# Designing a Three-Helix Binder Against a Fatty Acid-Binding Protein Homolog, Edit by Edit

## The target and its site

The target is a fatty acid-binding protein homolog 6-like protein from Branchiostoma, shown here as a sequence that may be one domain of it. Proteins of this family typically carry lipids inside a small β-barrel capped by two short helices.

Target sequence: MAASAVDFSGTWRHQHSQNLEAFMAALGTPPSLRTRSKGFEPKVDVKEHNDDWITWSTTANGRTTTNHFKLGNEFYEDTGDGKKRKVVYFWNNDQLVSVFKDWDGTGTPLTITRWMDGHNVMAEVKFRDVTLKRIYRKS

The binder is a minibinder of 86 residues built from three helices.

Starting binder sequence: MSEEEREEAEELIEELLEEFEESEEADREWYLSRGVIEEGADILAKWPAETAKKLRENPNIKSVADFLYDVLMNPLPSDEYRKYLR

Backbone model:
């Protein structure tokens, strides 16, 4: 199926992360920066449009980053850290998958798989041998 | 910016500086474990505290928030980091 019946449209607030410390280490975050990172609680606003277009906004600490993209099309996402990274989003059954083929310039991919679990959106972020799990609740 | 907002920014900057300075040795050891040479590890471990000191020049809650966001979201490597890899 090219399209999913699942609709991620809505406002989502971060509730919990599992394995965040190990994930930050895999990203190259030095110990001095990890304490403040643990209190980082973004809000995500998603709007799914006709013809597989999505508007995806993340707000944290008063700063909003917005991306507009079409499923299946590669584009450069503003990942919120001052960088633009090539990514593609697509449906795998009821899961929304995004793949960055080269996250850090070393040829190493980063993959995010998102799915609905009741009123929560679950996200698994994989980078190297580490998986971060994040839970968001609809507000 | 009000006096209260400036004082709040100053307090936050000093908290950050203390945290970063207390963690310098841990950062240095971590960089060494990832293959950074000693000269680079020394420089990179001091970078958070040195940057926080620059915020003292014009204390502003927005500037501190922007610094924290950029630092938290910018994992290595950078051009500076790469020149110190073995």
């Amino acid at each position: 199926m090219a399209a999913s019946a699942v609709d991620f449209s809505g406002t989502w607030r971060h509730q919990h992360s599992q394995n965040l410390e190990a994930f930050m280490a895999a990203l190259g975050t030095p110990p001095s920066l990890r304490t403040r990172s643990k209190g980082f609680e973004p809000k995500v606003d998603v709007k799914e449009h006709n013809d597989d277009w999505i508007t995806w906004s993340t707000t944290a600490n008063g700063r909003t980053t917005t991306n507009h993209f079409k499923l299946g099309n590669e584009f450069y996402e503003d990942t919120g850290d001052g960088k633009k990274r090539k990514v593609v989003y697509f449906w795998n059954n009821d899961q929304l998958v995004s793949v960055f083929k080269d996250w850090d310039g070393t040829g190493t991919p980063l993959t995010i798989t998102r799915w609905m679990d009741g009123h929560n959106v679950m996200a698994e972020v994989k980078f190297r041998d580490v998986t971060l799990k994040r839970i968001y609740r609809k507000s | 910016m009000s006096e209260e907002e400036r004082e709040e920014a100053e307090e936050l900057i000093e908290e950050l500086l203390e945290e970063f300075e207390e963690s310098e040795e841990a950062d240095r050891e971590w960089y060494l474990s990832r293959g950074v040479i000693e000269e680079g590890a020394d420089i990179l471990a001091k970078w958070p505290a040195e940057t926080a000191k620059k915020l003292r020049e014009n204390p502003n809650i927005k500037s501190v928030a922007d610094f924290l966001y950029d630092v938290l979201m910018n994992p290595l490597p950078s051009d500076e980091y790469r020149k110190y890899l073995r």

The structures and the binding outcomes below are all computed by structure prediction; nothing here has been measured in a laboratory.

The site centers on the target's helical segment. L20, F23, M24 and L27 offer a greasy surface, G28 to P31 form a compact turn, and S32, L33 and R36 follow. Around this lie F40 and the polar or charged N61, R63, D81 and K83.

In the starting design, helix 1 of the binder places E15 and E19 in salt bridges with target R36, D27 in hydrogen bonds with S32, and W30 against G28 to P31. Helix 3 and the loop after it cover F40, R63 and D81. Each mutant below is compared with the working design, meaning the best design so far.

## 1. V71S + M73F

Both edits sit on binder helix 3. V71 packs against target L33, while M73 touches F40 and D81.

Predicted binding is stronger, so both edits enter the working design. S71 still touches L33, and F73 now reaches L20, F23, L27 and F40. An aromatic side chain probably suits this greasy patch, though the two edits were made together and cannot be credited separately.

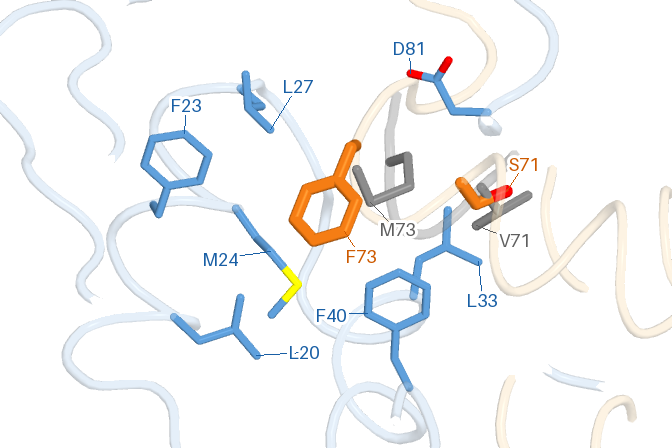
Close-up of V71S + M73F, with the old side chains gray, the new ones orange, and target residues including L27, L33 and F40 blue. Only one of the repeated predictions is pictured each time, with dashes for its possible hydrogen bonds; only those that persist from model to model count as bonds in the text.

## 2. F73A

This single edit trims F73, the helix 3 residue that packs on target L20, F23, L27 and F40.

Predicted affinity decreases, and F73 stays. A73 meets only D81, and neighboring Y69 and L72 also lose some of their contacts. Alanine is likely too small to fill the greasy patch, and because nothing else changed, the loss belongs to this edit.

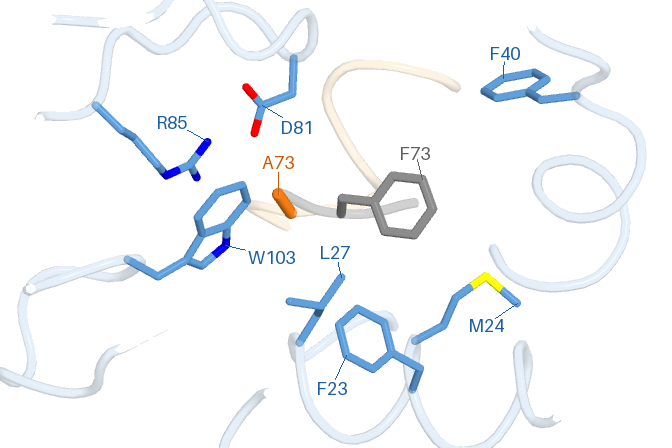
Close-up of F73A, with target residues F23, M24, L27, F40 and D81 among those drawn.

## 3. L16Q + D27E + D66Q + P75F

On helix 1, L16 packs on target R36, and D27 hydrogen-bonds to both the side chain and the backbone of S32. D66 on helix 3 forms a salt bridge with R63, and P75 in the following loop rests on G28 and T29.

The mutant is predicted to weaken binding severely, and the working design stands. The model gives no reliable placement, so there are no new contacts to read. D27E keeps the charge but lengthens the side chain, which may disturb a close fit; the other three edits could matter as much.

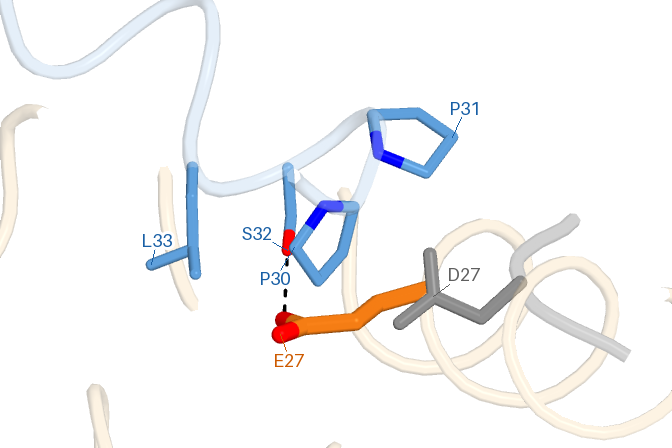
Close-up of D27E near target residues P30, P31, S32 and L33.

## 4. V36I + Y69A + D70A + L72T

V36 lies in a loop without a steady target contact. The rest are on helix 3: Y69 packs on G39, F40 and N61 and hydrogen-bonds to N61 and the backbone of G39; D70 pairs with R63; L72 packs on M24, S37 and F40.

Predicted affinity falls steeply, and none of the edits is kept. The binder's position can't be trusted here. Three contacting side chains are cut back or made more polar at once, which plausibly strips helix 3 of much of its grip, but no single edit can be blamed.

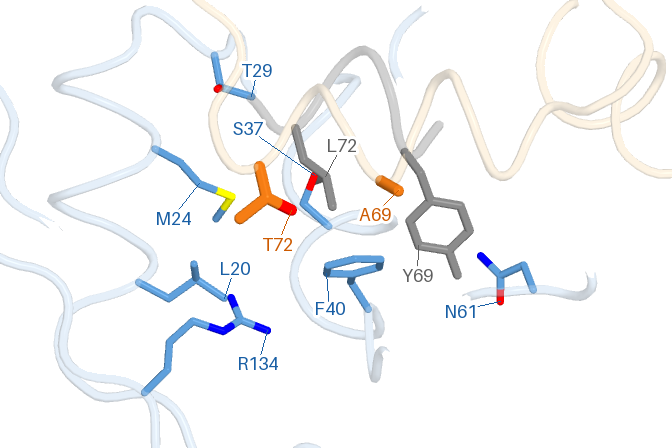
Close-up of Y69A and L72T, with target residues M24, S37, F40 and N61 among those drawn.

## 5. W30F

W30 sits toward the end of helix 1 and packs on target G28, T29, P30 and P31. The edit swaps one aromatic side chain for a smaller one.

This edit is predicted to strengthen binding, and F30 joins the working design. F30 keeps all four contacts and adds A25, while neighboring A26 now touches P31. The smaller ring may simply fit this compact turn better.

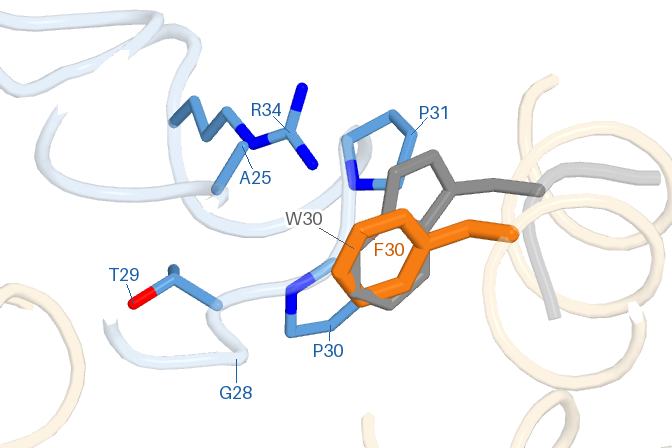
Close-up of W30F against target residues A25, G28, T29, P30 and P31.

## 6. D27Q + P48I + K62Y + D70W

D27 hydrogen-bonds to target S32, and P48 on helix 2 packs on L33. On helix 3, K62 only grazes N61 and R63, while D70 pairs with R63 and touches D81.

Predicted binding is far weaker, so the working design is unchanged. No dependable pose emerges. Two acidic side chains are gone, and with them the charge that D70 offered to R63; that is a likely cost, though not one that can be separated from the other edits.

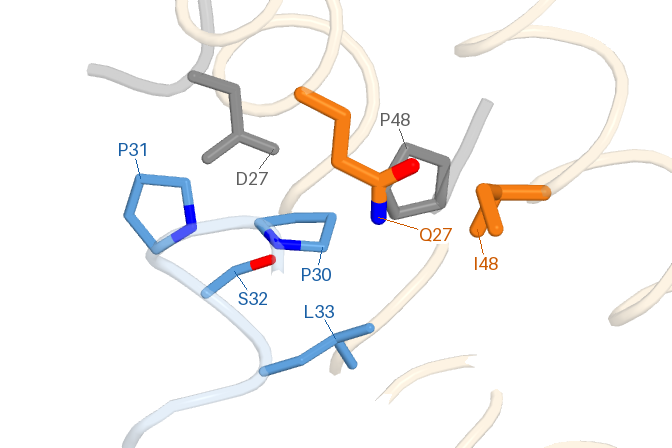
Close-up of D27Q and P48I near target residues P30, S32 and L33.

## 7. E15D + F30W + R34L + Y69V

On helix 1, E15 forms a salt bridge with target R36, F30 packs on A25 and G28 to P31, and R34 hydrogen-bonds to the backbone of A25 and A26. Y69 on helix 3 meets G39, F40 and N61.

Predicted affinity decreases, and all four edits are dropped. W30 holds the same contacts as F30, but D15 now only brushes R36, L34 touches nothing steadily, and V69 keeps F40 and N61 without the hydrogen bond to G39. The lost polar contacts probably contribute.

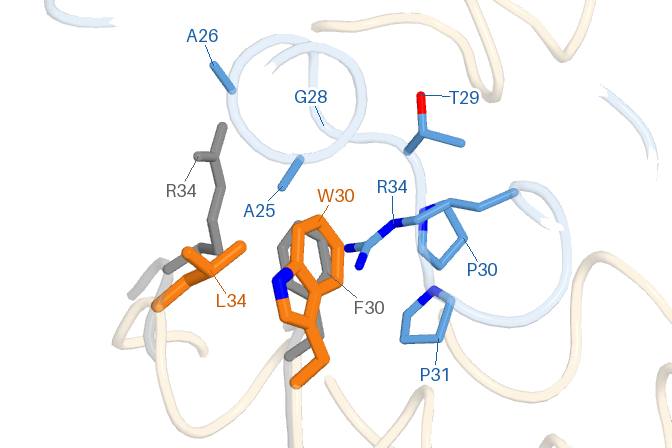
Close-up of F30W and R34L beside target residues A25, A26, G28, T29 and P30.

## 8. L12M + F67L + S71P

L12, early in helix 1, lies at the edge of target R36. F67 and S71, both on helix 3, pack on L33.

The mutant is predicted to weaken binding by a wide margin, leaving the working design as it was. The whole binder shifts: M12 lands on G39, L67 and P71 both lose L33, and E15 and E19 lose their salt bridges with R36. Proline tends to disrupt helices, so S71P is a reasonable suspect, but not a proven one.

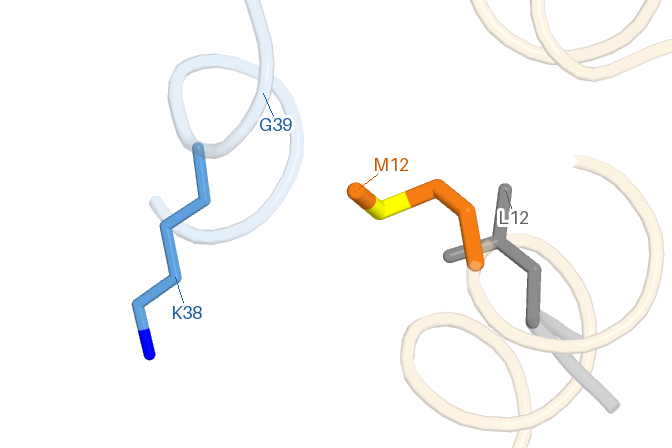
Close-up of L12M, with target residues K38 and G39 drawn.

## 9. R34L + A65V + S71V

R34 hydrogen-bonds to the backbone of target A25 and A26. On helix 3, A65 skims N61 and S71 packs on L33.

Predicted binding is weaker, and the edits are not carried forward. The pose moves again. V71 still reaches L33, but L34 and V65 have no steady partner, and F67 comes away from L33. Leucine cannot replace the hydrogen bonds of arginine, which may explain part of the loss.

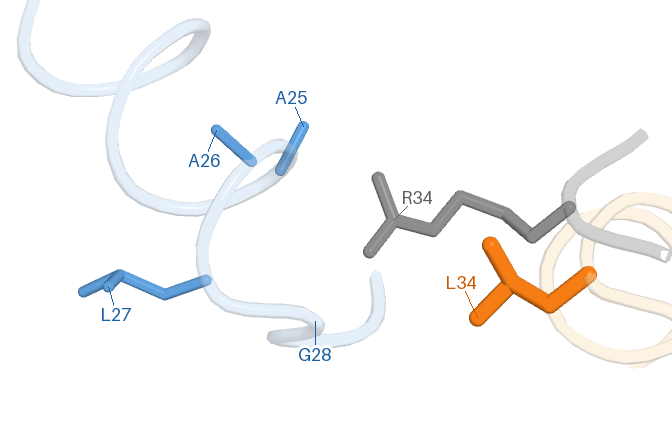
Close-up of R34L near target residues A25, A26, L27 and G28.

## 10. L12Y + D27V + F73L + N74D

L12 is still at the margin near target R36, and D27 still hydrogen-bonds to S32. F73 fills the patch of L20, F23, L27 and F40, and N74, in the loop after helix 3, hydrogen-bonds to the backbone of D81 and touches K83.

Predicted affinity drops heavily, and the working design remains. The prediction doesn't settle on a clear pose. Valine cannot make the hydrogen bonds of D27, and N74D sets a negative charge beside D81; either could hurt, and the test cannot say which does.

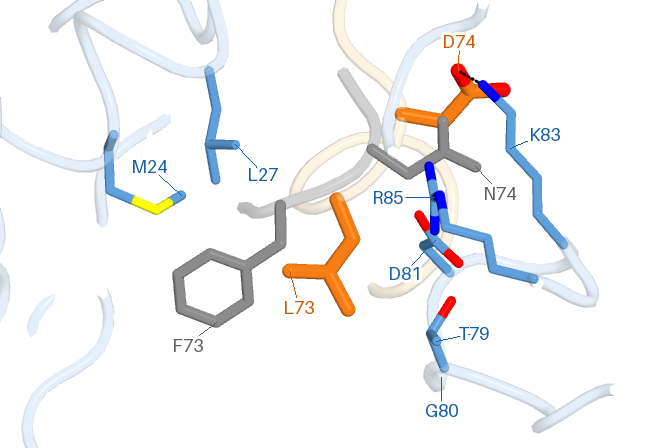
Close-up of F73L and N74D, with target residues M24, L27, D81 and K83 among those drawn.

## 11. D27F + P48I + Y69W + D70E

D27 bonds with target S32, P48 packs on L33, Y69 covers G39, F40 and N61, and D70 pairs with R63.

Binding is predicted to be much weaker, and nothing is kept. Again the model is unsure where the binder sits. D70E preserves the negative charge, so lost charge there cannot be the explanation; D27F, which swaps a hydrogen-bonding side chain for a greasy one, is a more natural suspect.

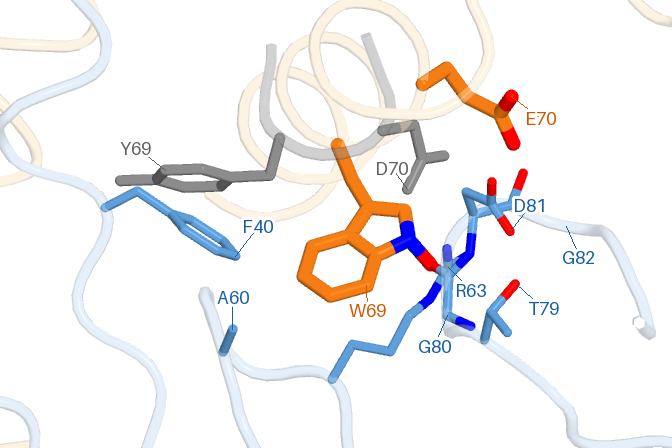
Close-up of Y69W and D70E, with target residues F40, R63, G80 and D81 among those drawn.

## 12. S78P

S78 lies in the loop near the binder's end, only just reaching target K83.

Predicted affinity is essentially unchanged, and S78 is retained. P78 grazes K83 and D104, W47 gains L33, and F73 gives up F23. With so little contact before or after, this position probably has little influence.

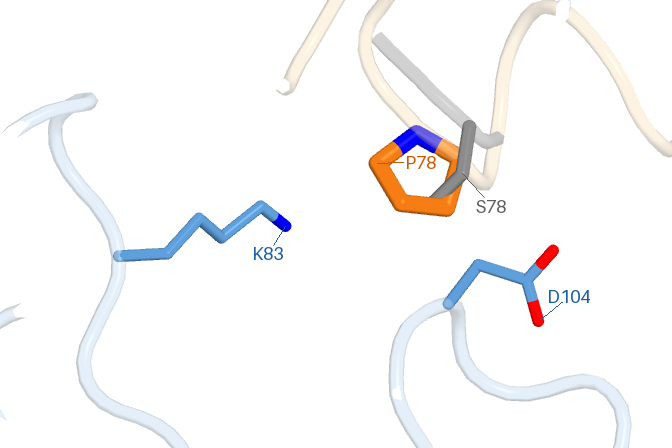
Close-up of S78P beside target residues K83 and D104.

## 13. F30W + Y31L

These neighbors sit near the end of helix 1. F30 packs on target A25 and G28 to P31, and Y31 packs on P30.

The pair is predicted to weaken binding greatly, so both original residues stay. W30 again covers the same five residues, whereas L31 loses P30, and A26 loses P31. Aromatic side chains often pack well on proline, so losing Y31 may matter, but the contacts hardly account for so large a drop.

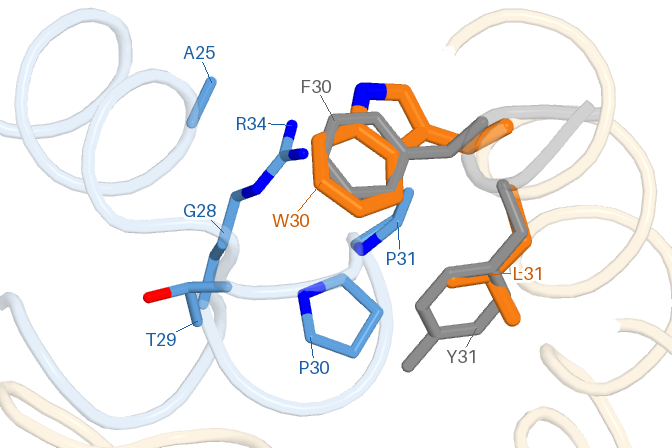
Close-up of F30W and Y31L near target residues A25, G28, T29, P30 and P31.

## 14. L12F + A65K + Y69T + L76E

L12 and A65 have only marginal contact, with target R36 and N61 respectively. Y69 packs on G39, F40 and N61 and hydrogen-bonds to N61 and the backbone of G39. L76, in the loop after helix 3, has no steady contact.

Predicted affinity increases, and all four edits enter the working design. F12 packs on R36, K65 packs on N61, and the smaller T69 retains its hydrogen bond to N61. E76 comes near K83, where opposite charges may help. The gain belongs to the group.

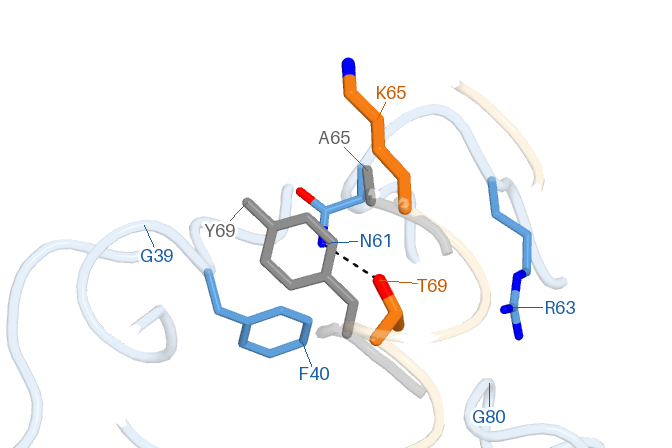
Close-up of A65K and Y69T, with target residues G39, F40, N61 and R63 among those drawn.

## 15. S23L + I61V + D66N

S23 on helix 1 packs on target S32. On helix 3, I61 makes no steady contact, and D66 forms a salt bridge with R63.

Predicted binding is stronger, and the three edits are carried forward. L23 still packs on S32, V61 still touches nothing, and N66 replaces the salt bridge with a hydrogen bond to R63. T69 picks up F40, though F12 and K65 lose contacts. The contacts do not clearly explain the gain.

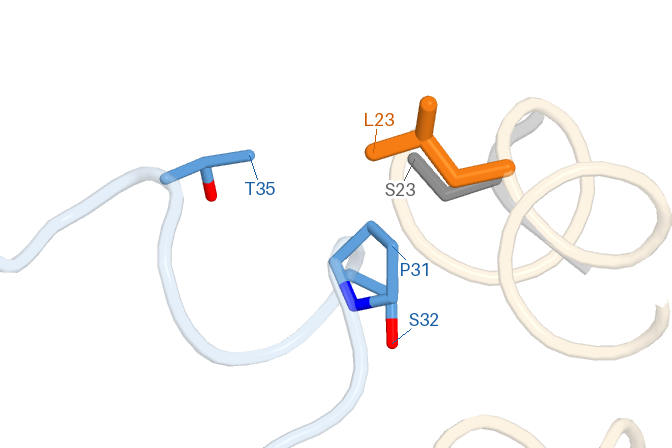
Close-up of S23L near target residues P31, S32 and T35.

## 16. E15K + F30S + D70A + F73M

E15 forms a salt bridge with target R36, and D70 forms one with R63. F30 packs on the turn from G28 to P31 as well as A25, while F73 fills the patch from L20 to F40.

Predicted affinity collapses, and the working design holds. There is no trustworthy pose to inspect. E15K points a positive charge at a positive residue, and F30S removes a greasy ring, so several losses probably combine.

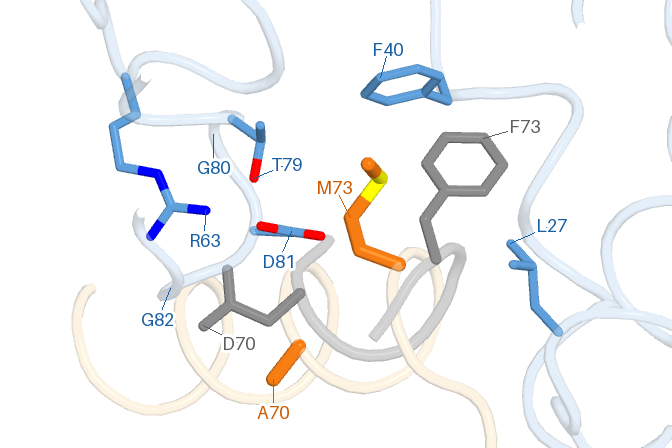
Close-up of D70A and F73M, with target residues L27, F40, R63 and D81 among those drawn.

## 17. F67M + L72F

Both residues are on helix 3. F67 packs on target L33; L72 packs on M24, S37 and F40, and its backbone hydrogen-bonds to T29.

The double edit is predicted to weaken binding strongly, and it is set aside. M67 loses L33. F72 turns to L20, F23, F40, L132 and R134, losing the T29 bond, while F73 leaves L20 for W103. The bulkier F72 may crowd its neighbor.

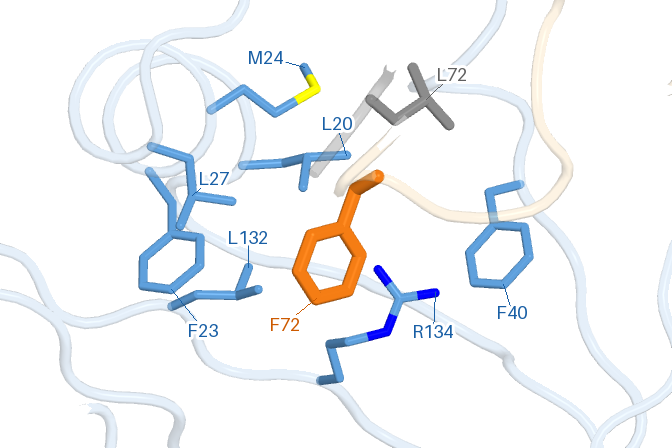
Close-up of L72F, with target residues L20, M24, F40, L132 and R134 among those drawn.

## 18. F12Y + F30M + F67V

F12 now only skirts target R36, F30 packs on A25 and G28 to P31, and F67 packs on L33.

Predicted binding is much weaker, and all three phenylalanines remain. The pose shifts. Y12 is no closer to R36, M30 loses A25 and G28, and V67 loses L33. Giving up two aromatic contacts is a likely cause, with the shares unknown.

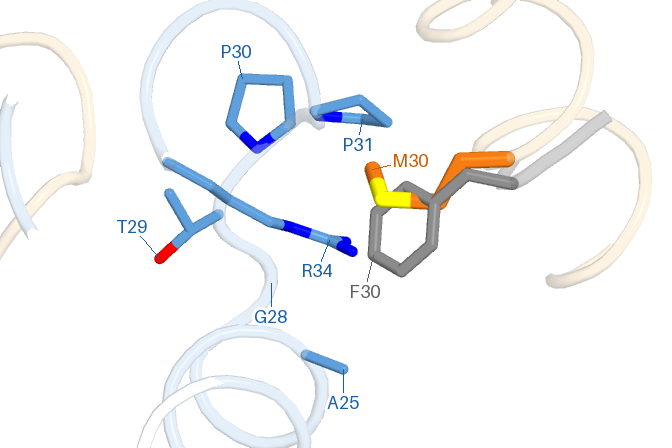
Close-up of F30M near target residues A25, G28, T29, P30 and P31.

## 19. F20H + F30M + P48Y + L72I

On helix 1, F20 packs on target S32 and L33, and F30 on A25 and G28 to P31. P48 on helix 2 packs on L33, and L72 on helix 3 meets M24, S37 and F40.

Predicted affinity decreases drastically, and the edits are rejected. H20 keeps S32 but not L33, M30 loses A25, and F67 lets go of L33. Y48 gains P30, and I72 gains T29, L33 and R36 but loses F40. Histidine is more polar than phenylalanine, which may suit L33 poorly.

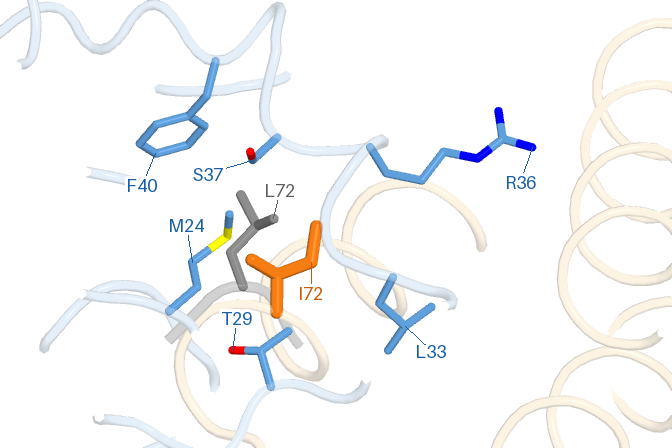
Close-up of L72I, with target residues M24, T29, L33, S37 and F40 among those drawn.

## The final design

The best design overall is the one reached with S23L + I61V + D66N. It also carries V71S, M73F, W30F, L12F, A65K, Y69T and L76E, and its predicted binding is far stronger than the starting design's.

Final binder sequence: MSEEEREEAEEFIEELLEEFEELEEADREFYLSRGVIEEGADILAKWPAETAKKLRENPNVKSVKNFLTDSLFNPEPSDEYRKYLR

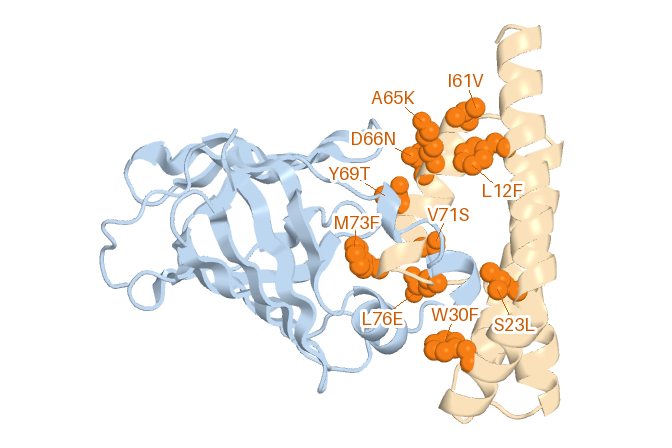
The whole final complex, with the target pale blue, the binder pale orange, and the side chains that differ from the start shown as orange spheres.

## What this target wants from a binder

The clearest lessons come from edits tested alone. The predictions favor phenylalanine at binder position 73, against target L20, F23, M24, L27 and F40, and alanine there is too small. They also favor phenylalanine over tryptophan at position 30, against A25 and the turn from G28 to P31. Position 78 appears tolerant, at least of proline.

Other lessons are less certain, because the edits came in groups. Every group that altered D27, beside S32, or D70, beside R63, fares much worse, even when glutamate keeps the charge, so the predictions favor aspartate at both. An acidic residue at 15 is favored opposite R36, with glutamate preferred to the shorter aspartate, and lysine looks like a poor choice. Around L33, F67 and P48 are best left alone, as is L72 near M24 and F40.

Some positions accept change. Threonine at 69 sits in a successful group, while alanine, valine and tryptophan appear only in failing ones. Asparagine at 66 can still hydrogen-bond to R63, and glutamate at 76 suits K83.

In short, the predictions favor greasy side chains, aromatic at 30 and 73, over the helical patch and the turn, with acidic ones facing R36 and R63. They advise against shrinking F73, placing positive charge near R36, or putting proline within helix 3 at position 71, though that last warning rests on a single grouped test.